Scientist: The target is a DUF1059 domain-containing protein, possibly just one domain of it. The site is mostly helical, and the binder is a nanobody, numbered sequentially rather than by an antibody scheme.

The target sequence is: MKTMTCKELGGQCDQELSAESWDEMVKVMTKHVMEKHPDVAKEMEKMHKQDPQKWGKEMKPKWNAAPDL

The starting nanobody is: ELQLVESGGGLVQAGGSLTVSCAASGRGFSDSYLAWSRQAPGKERELVAGIKPDGGTFYADTVKGRFTISRDNAKNTLYLQMNSLKPEDTAMYYCAAALVDYDYGGSMRFYWGQGTQVTVSG

Colleague: All the structures and outcomes here are computed, not measured in an assay. Each candidate is compared with the baseline, the best design so far.

Scientist: Take Y104D+F110M, in the binder's CDR3 loop. Y104 rests on target P52 and Q53. F110 lies against target T30, V33, M34, A41 and M44, with a backbone hydrogen bond to E45.

Colleague: That is a large predicted loss, and the binder has no reliable placement. Losing either aromatic ring could cost packing, but their effects can't be separated.

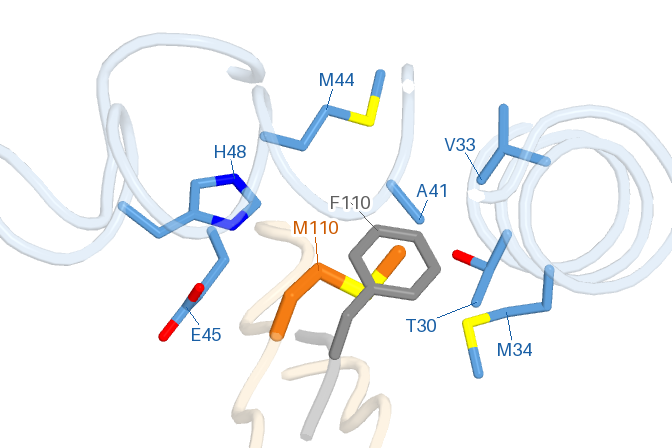
F110M, with the old side chain gray, the new one orange and target residues including V33, M34 and M44 blue. These views use one predicted model apiece and draw its polar contacts as dashes; the text goes by what most predictions agree on, which may be fewer bonds.

Scientist: What about L99D+S107N, also in CDR3? L99 grazes target T30, and S107 brushes target V26, H48, P52 and W55.

Colleague: Predicted affinity is lower. D99 stays marginal, while N107 hydrogen-bonds to the target backbone at P52 and G56 and touches Q53. However, binder R109 loses its salt bridge to target E45 and hydrogen bond to H48, and binder Y104 leaves P52. Those losses may outweigh the new bonds.

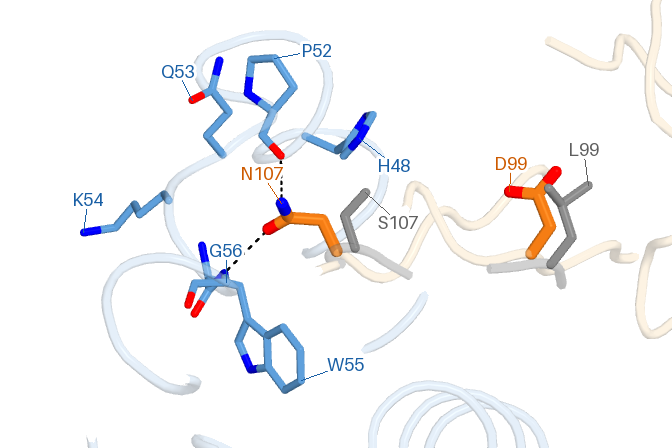
L99D+S107N, with target H48 and P52 through G56.

Scientist: And Y33M+V100W? Y33, in CDR1, contacts target K31, M34 and E35, hydrogen-bonding to the last. V100, in CDR3, meets target V26 and K27.

Colleague: It is far less likely to bind, by the model, with no dependable pose. Methionine lacks tyrosine's hydroxyl and tryptophan may crowd the helix, so either could be responsible.

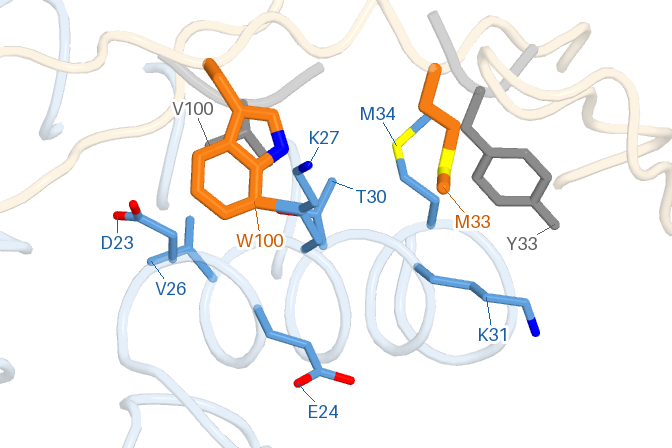
Y33M+V100W, with target residues including V26, K27, K31 and M34.

Scientist: How does A35V+F110G fare? A35, in CDR1, touches target M34, part of the largely nonpolar patch under binder F110.

Colleague: It is expected to hurt badly, and the placement is uncertain. Glycine presumably leaves that patch uncovered, though valine's extra bulk may also matter.

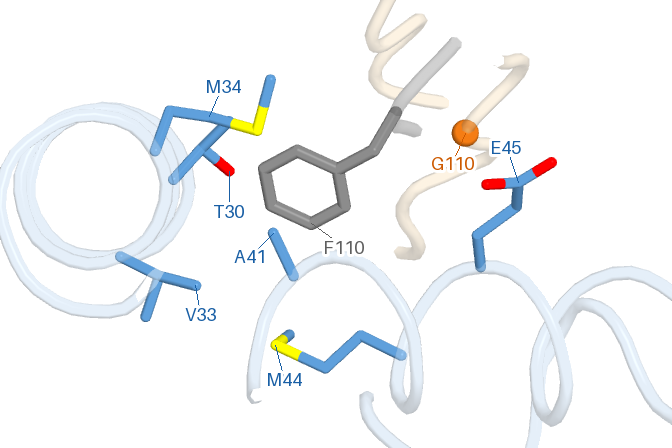
F110G, with target T30, V33, M34, A41, M44 and E45.

Scientist: Y33R+L99I replaces the tyrosine over target K31, M34 and E35, and the leucine skimming target T30. What happens?

Colleague: Predicted affinity is much lower, with no trustworthy contacts to read. Arginine might suit E35, but it also brings positive charge toward K31 and removes a packing ring. The milder leucine swap isn't isolated.

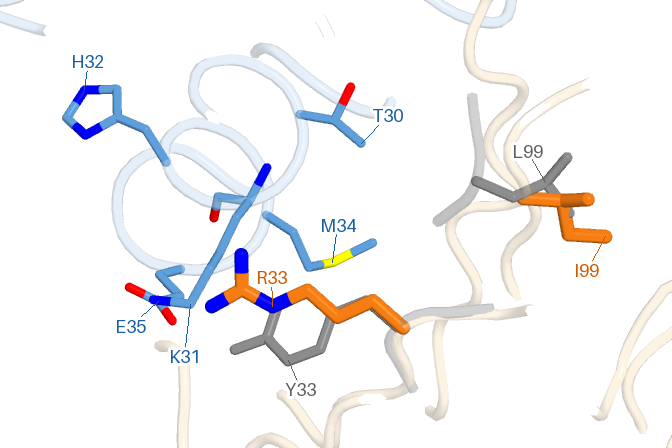
Y33R+L99I laid onto the baseline's pose, with target residues including K31, M34 and E35.

Scientist: What of G106K+R109K, in CDR3? G106 lightly touches target W22, V26, W55 and G56. R109 pairs with target E45, and both leans on and hydrogen-bonds to H48.

Colleague: The pair gives a predicted loss. K106 forms a salt bridge with target D23 and binder D101 bonds to H48, but K109 keeps only the H48 packing. Binder Y102, Y104 and G105 lose contacts with target D23, P52 and W22, respectively, suggesting that the loop sits less well.

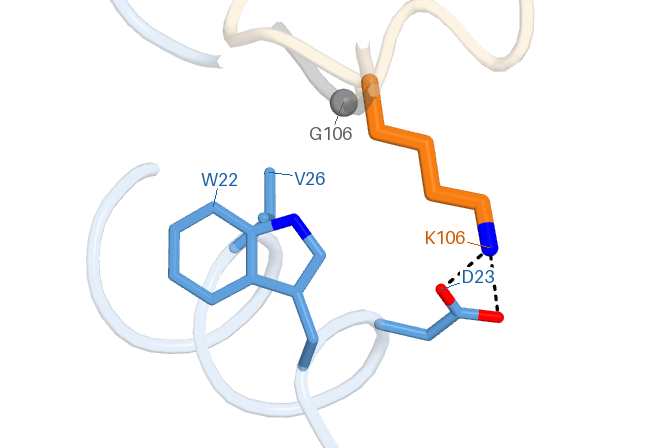
G106K, with target W22, D23 and V26.

Scientist: And A35G+F110L, trimming both the alanine on target M34 and the ring spanning target T30, V33, M34, A41 and M44?

Colleague: The predicted loss is large, and no convincing pose emerges. Leucine is still hydrophobic, so shape may matter here, although the glycine could also weaken packing or loosen the fold.

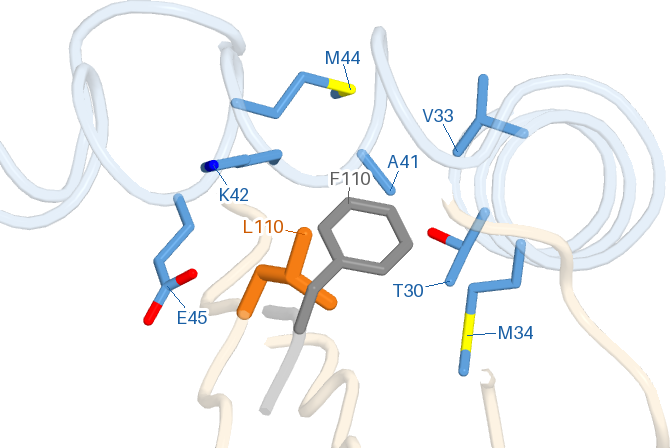
F110L, with target residues including V33, M34, A41 and M44.

Scientist: What does S107T do alone? The serine only skims target V26, H48, P52 and W55.

Colleague: Predicted affinity is about the same, so the starting design remains the baseline. Threonine makes the same glancing contacts, and its methyl apparently adds little.

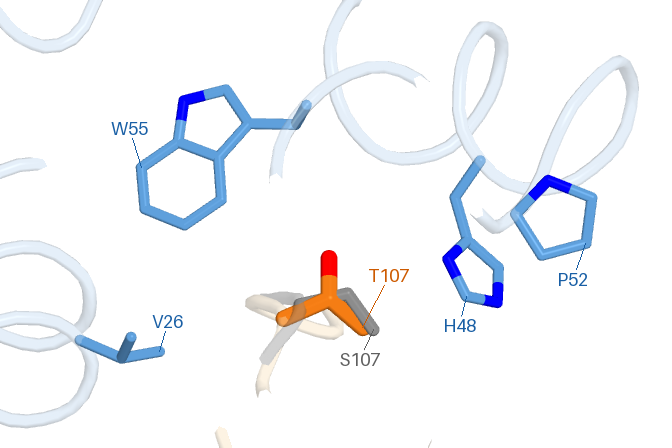
S107T, with target V26, H48, P52 and W55.

Scientist: Consider L99T+M108P. L99 grazes target T30, while M108, in CDR3, sits against target M29, T30, M44 and W55.

Colleague: This is a predicted gain and becomes the baseline. T99 stays peripheral, and P108 trades M29 for V26 while keeping the rest. Binder S107 gains a hydrogen bond to target H48, and binder R109 and F110 settle against E45. Proline may hold the loop in a fitting shape, but neither mutation can be credited separately.

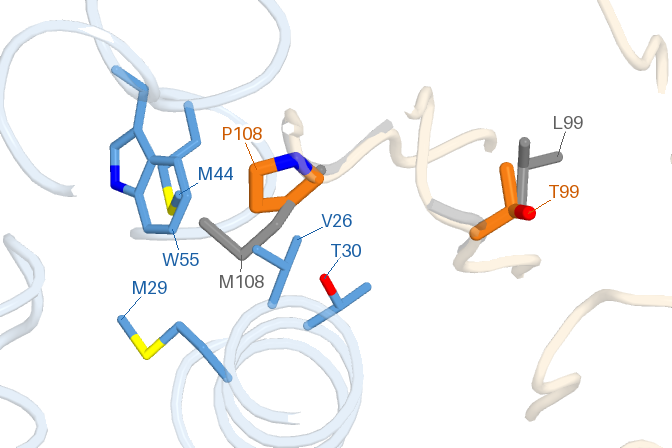
L99T+M108P, with target V26, M29, T30, M44 and W55.

Scientist: And G106P, at the glycine that makes only light contact around target W22 and V26?

Colleague: Predicted affinity is higher, and the mutation is carried forward. P106 nestles against W22 and V26, and binder Y102 gains a hydrogen bond to target D23, although binder G105 loses its backbone bond to W22. The ring plausibly adds nonpolar contact while restricting the loop's motion.

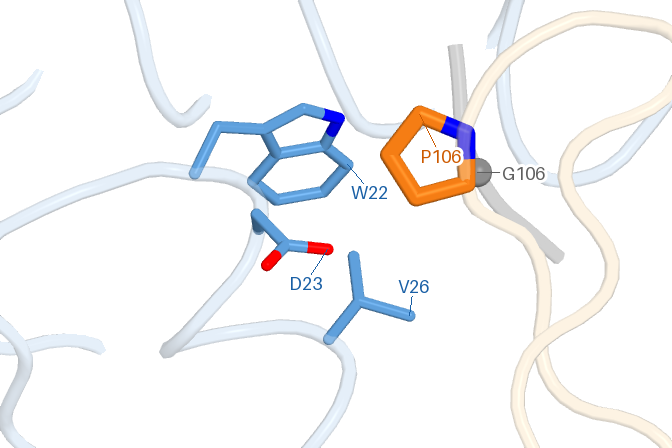
G106P, with target W22, D23 and V26.

Scientist: What about K52E+S107T? K52, in CDR2, lies against target K31, and S107 now hydrogen-bonds to target H48.

Colleague: The pair is expected to help, and both join the baseline. E52 keeps the K31 contact and adds a salt bridge, while T107 gives up the H48 bond. Replacing repulsion with attraction is the likely reason, since S107T alone is neutral, albeit on an earlier baseline.

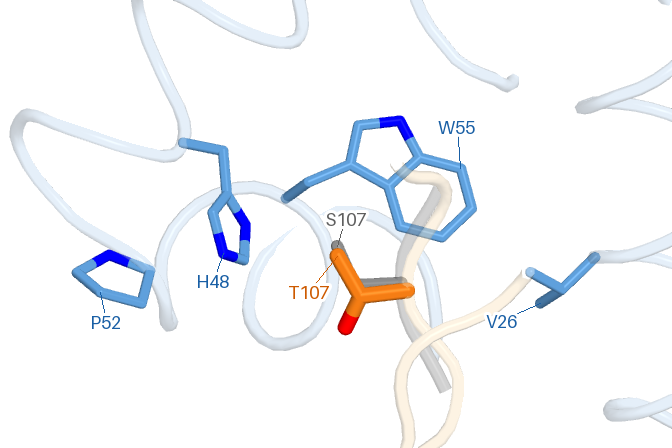
S107T, shown with target V26, H48, P52 and W55.

Scientist: How about D31E, in CDR1, where the aspartate has no consistent target contact?

Colleague: The prediction is essentially unchanged, and D31 stays. Glutamate carries the same charge and finds no lasting partner either.

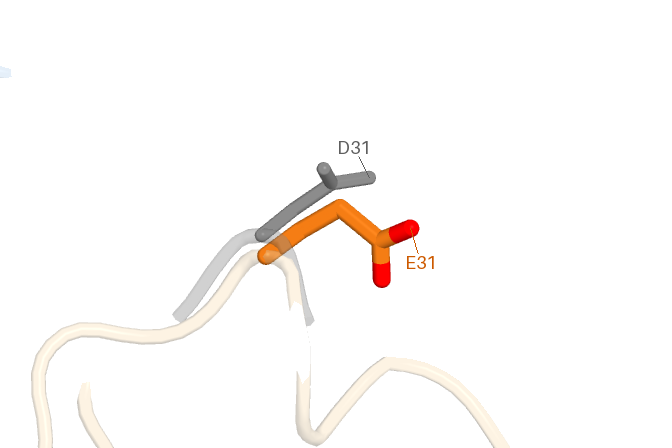
D31E, with no target residue close enough to be drawn.

Scientist: And P108R? That proline contacts target V26, T30, M44 and W55.

Colleague: It is less likely to bind, by the model. Arginine keeps all but V26. A flexible, charged side chain probably suits this mostly nonpolar spot less well than a compact ring.

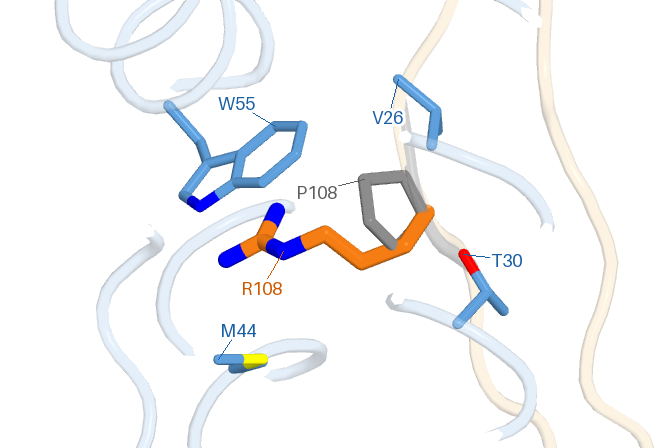
P108R, with target V26, T30, M44 and W55.

Scientist: P108N+F110Y changes that same proline, plus the phenylalanine on target T30, V33, M34, A41, M44 and E45. What follows?

Colleague: A predicted loss. N108 retains only T30 and W55. Y110 keeps most of the packing and hydrogen-bonds to the T30 backbone, but loses E45. Binder R109 also loses its salt bridge there, while binder W112 picks up E45 contacts. Added polarity at either position may be the cost.

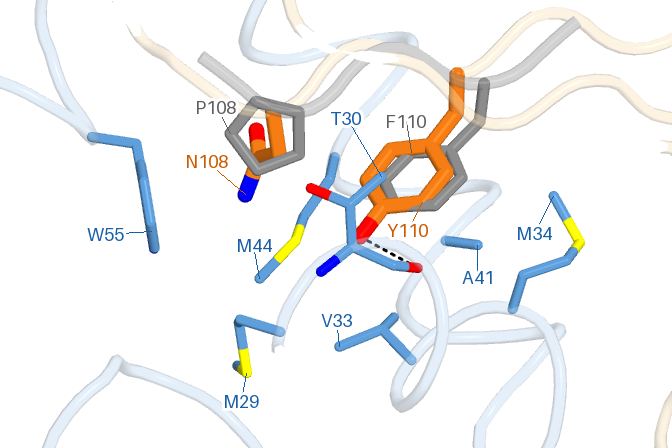
P108N+F110Y, with target residues including T30, M34, M44 and W55.

Scientist: What about R109N? The arginine rests on target E45 and H48, forming a salt bridge with E45.

Colleague: Predicted affinity holds roughly level, and R109 stays. Binder N109 and D101 both hydrogen-bond to H48, and the backbone bond to E45 passes from binder F110 to W112. These contacts may compensate for the salt bridge.

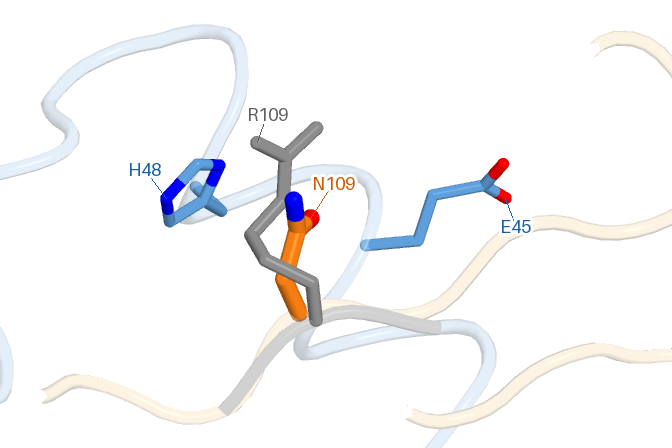
R109N, with target E45 and H48.

Scientist: And A98Y+F110K? A98, in CDR3, touches target M34, which binder F110 covers along with the surrounding patch.

Colleague: That is expected to hurt greatly, and the binder can't be placed reliably. Lysine would put charge into nonpolar surroundings, and tyrosine may be too large for alanine's space.

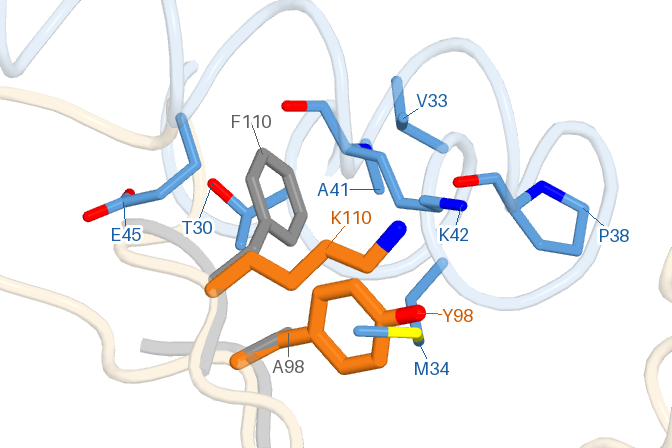
A98Y+F110K laid onto the baseline's pose, with target residues including T30, V33, M34 and A41.

Scientist: How does A98V+R109N do, changing the alanine on target M34 and the arginine on target E45 and H48?

Colleague: Predicted affinity is far lower. V98 touches target T30 as well as M34, and N109 bonds to H48, but binder Y33 and E52 lose their packing against M34 and K31, respectively. Since R109N alone is neutral, valine is implicated, at least in this pairing. Its branching may push its neighbors off the helix.

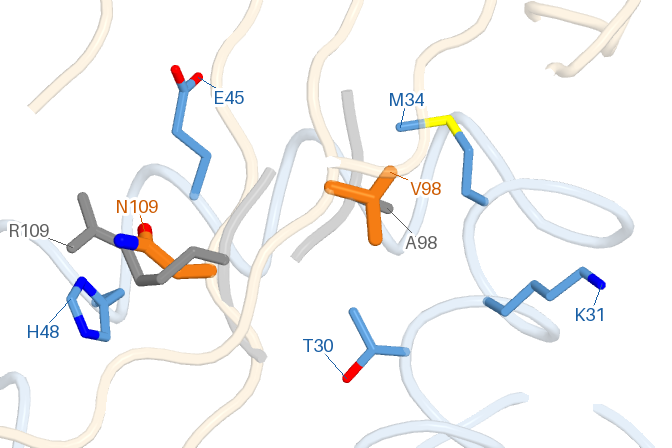
A98V+R109N, with target T30, K31, M34, E45 and H48.

Scientist: And Y33T+A97Y? Y33 covers target K31, M34 and E35 and bonds to E35, while A97, in CDR3, scarcely reaches M34.

Colleague: The result is a predicted loss. T33 has no stable target contact, Y97 still only brushes M34, and binder W112 leaves target K42. Losing Y33's contacts is a plausible cause, though it isn't isolated.

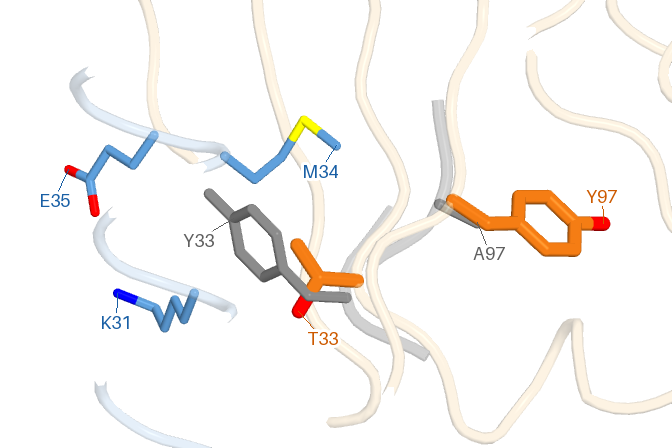
Y33T+A97Y, with target K31, M34 and E35.

Scientist: Which design is best overall?

Colleague: The one carrying K52E+L99T+G106P+S107T+M108P, a large predicted gain over the start, with a confidently modelled interface.

Its sequence is: ELQLVESGGGLVQAGGSLTVSCAASGRGFSDSYLAWSRQAPGKERELVAGIEPDGGTFYADTVKGRFTISRDNAKNTLYLQMNSLKPEDTAMYYCAAATVDYDYGPTPRFYWGQGTQVTVSG

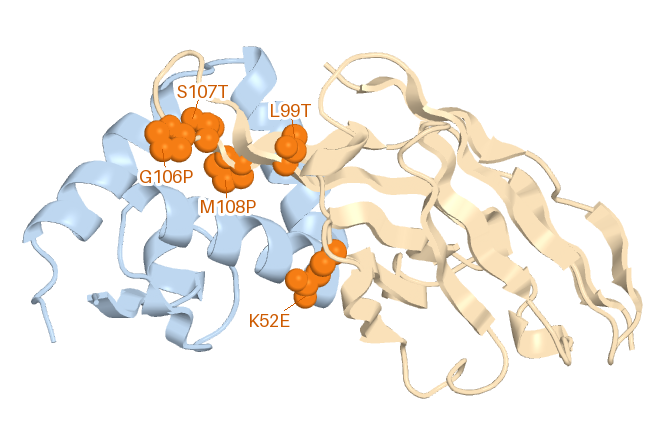
The whole final complex, with the target pale blue, the binder pale orange and side chains that differ from the start as orange spheres.

Scientist: So what does this target want from a binder?

Colleague: The predictions favor close nonpolar packing on its helices, with matching polar groups alongside. On the binder, that means phenylalanine at 110 over the target's M34 and M44 patch, tyrosine at 33 reaching target E35, and a small alanine at 98. They favor proline at 106 against target W22 and V26, probably proline at 108 beside target W55, and probably an acidic residue at 52 facing target K31.

Binder positions 31, 107 and 109 tolerate glutamate, threonine and asparagine, respectively. The predictions argue against bulk at 98, charged or polar residues at 108, and replacing Y33 or F110, though the evidence for those two rings comes only from paired mutations.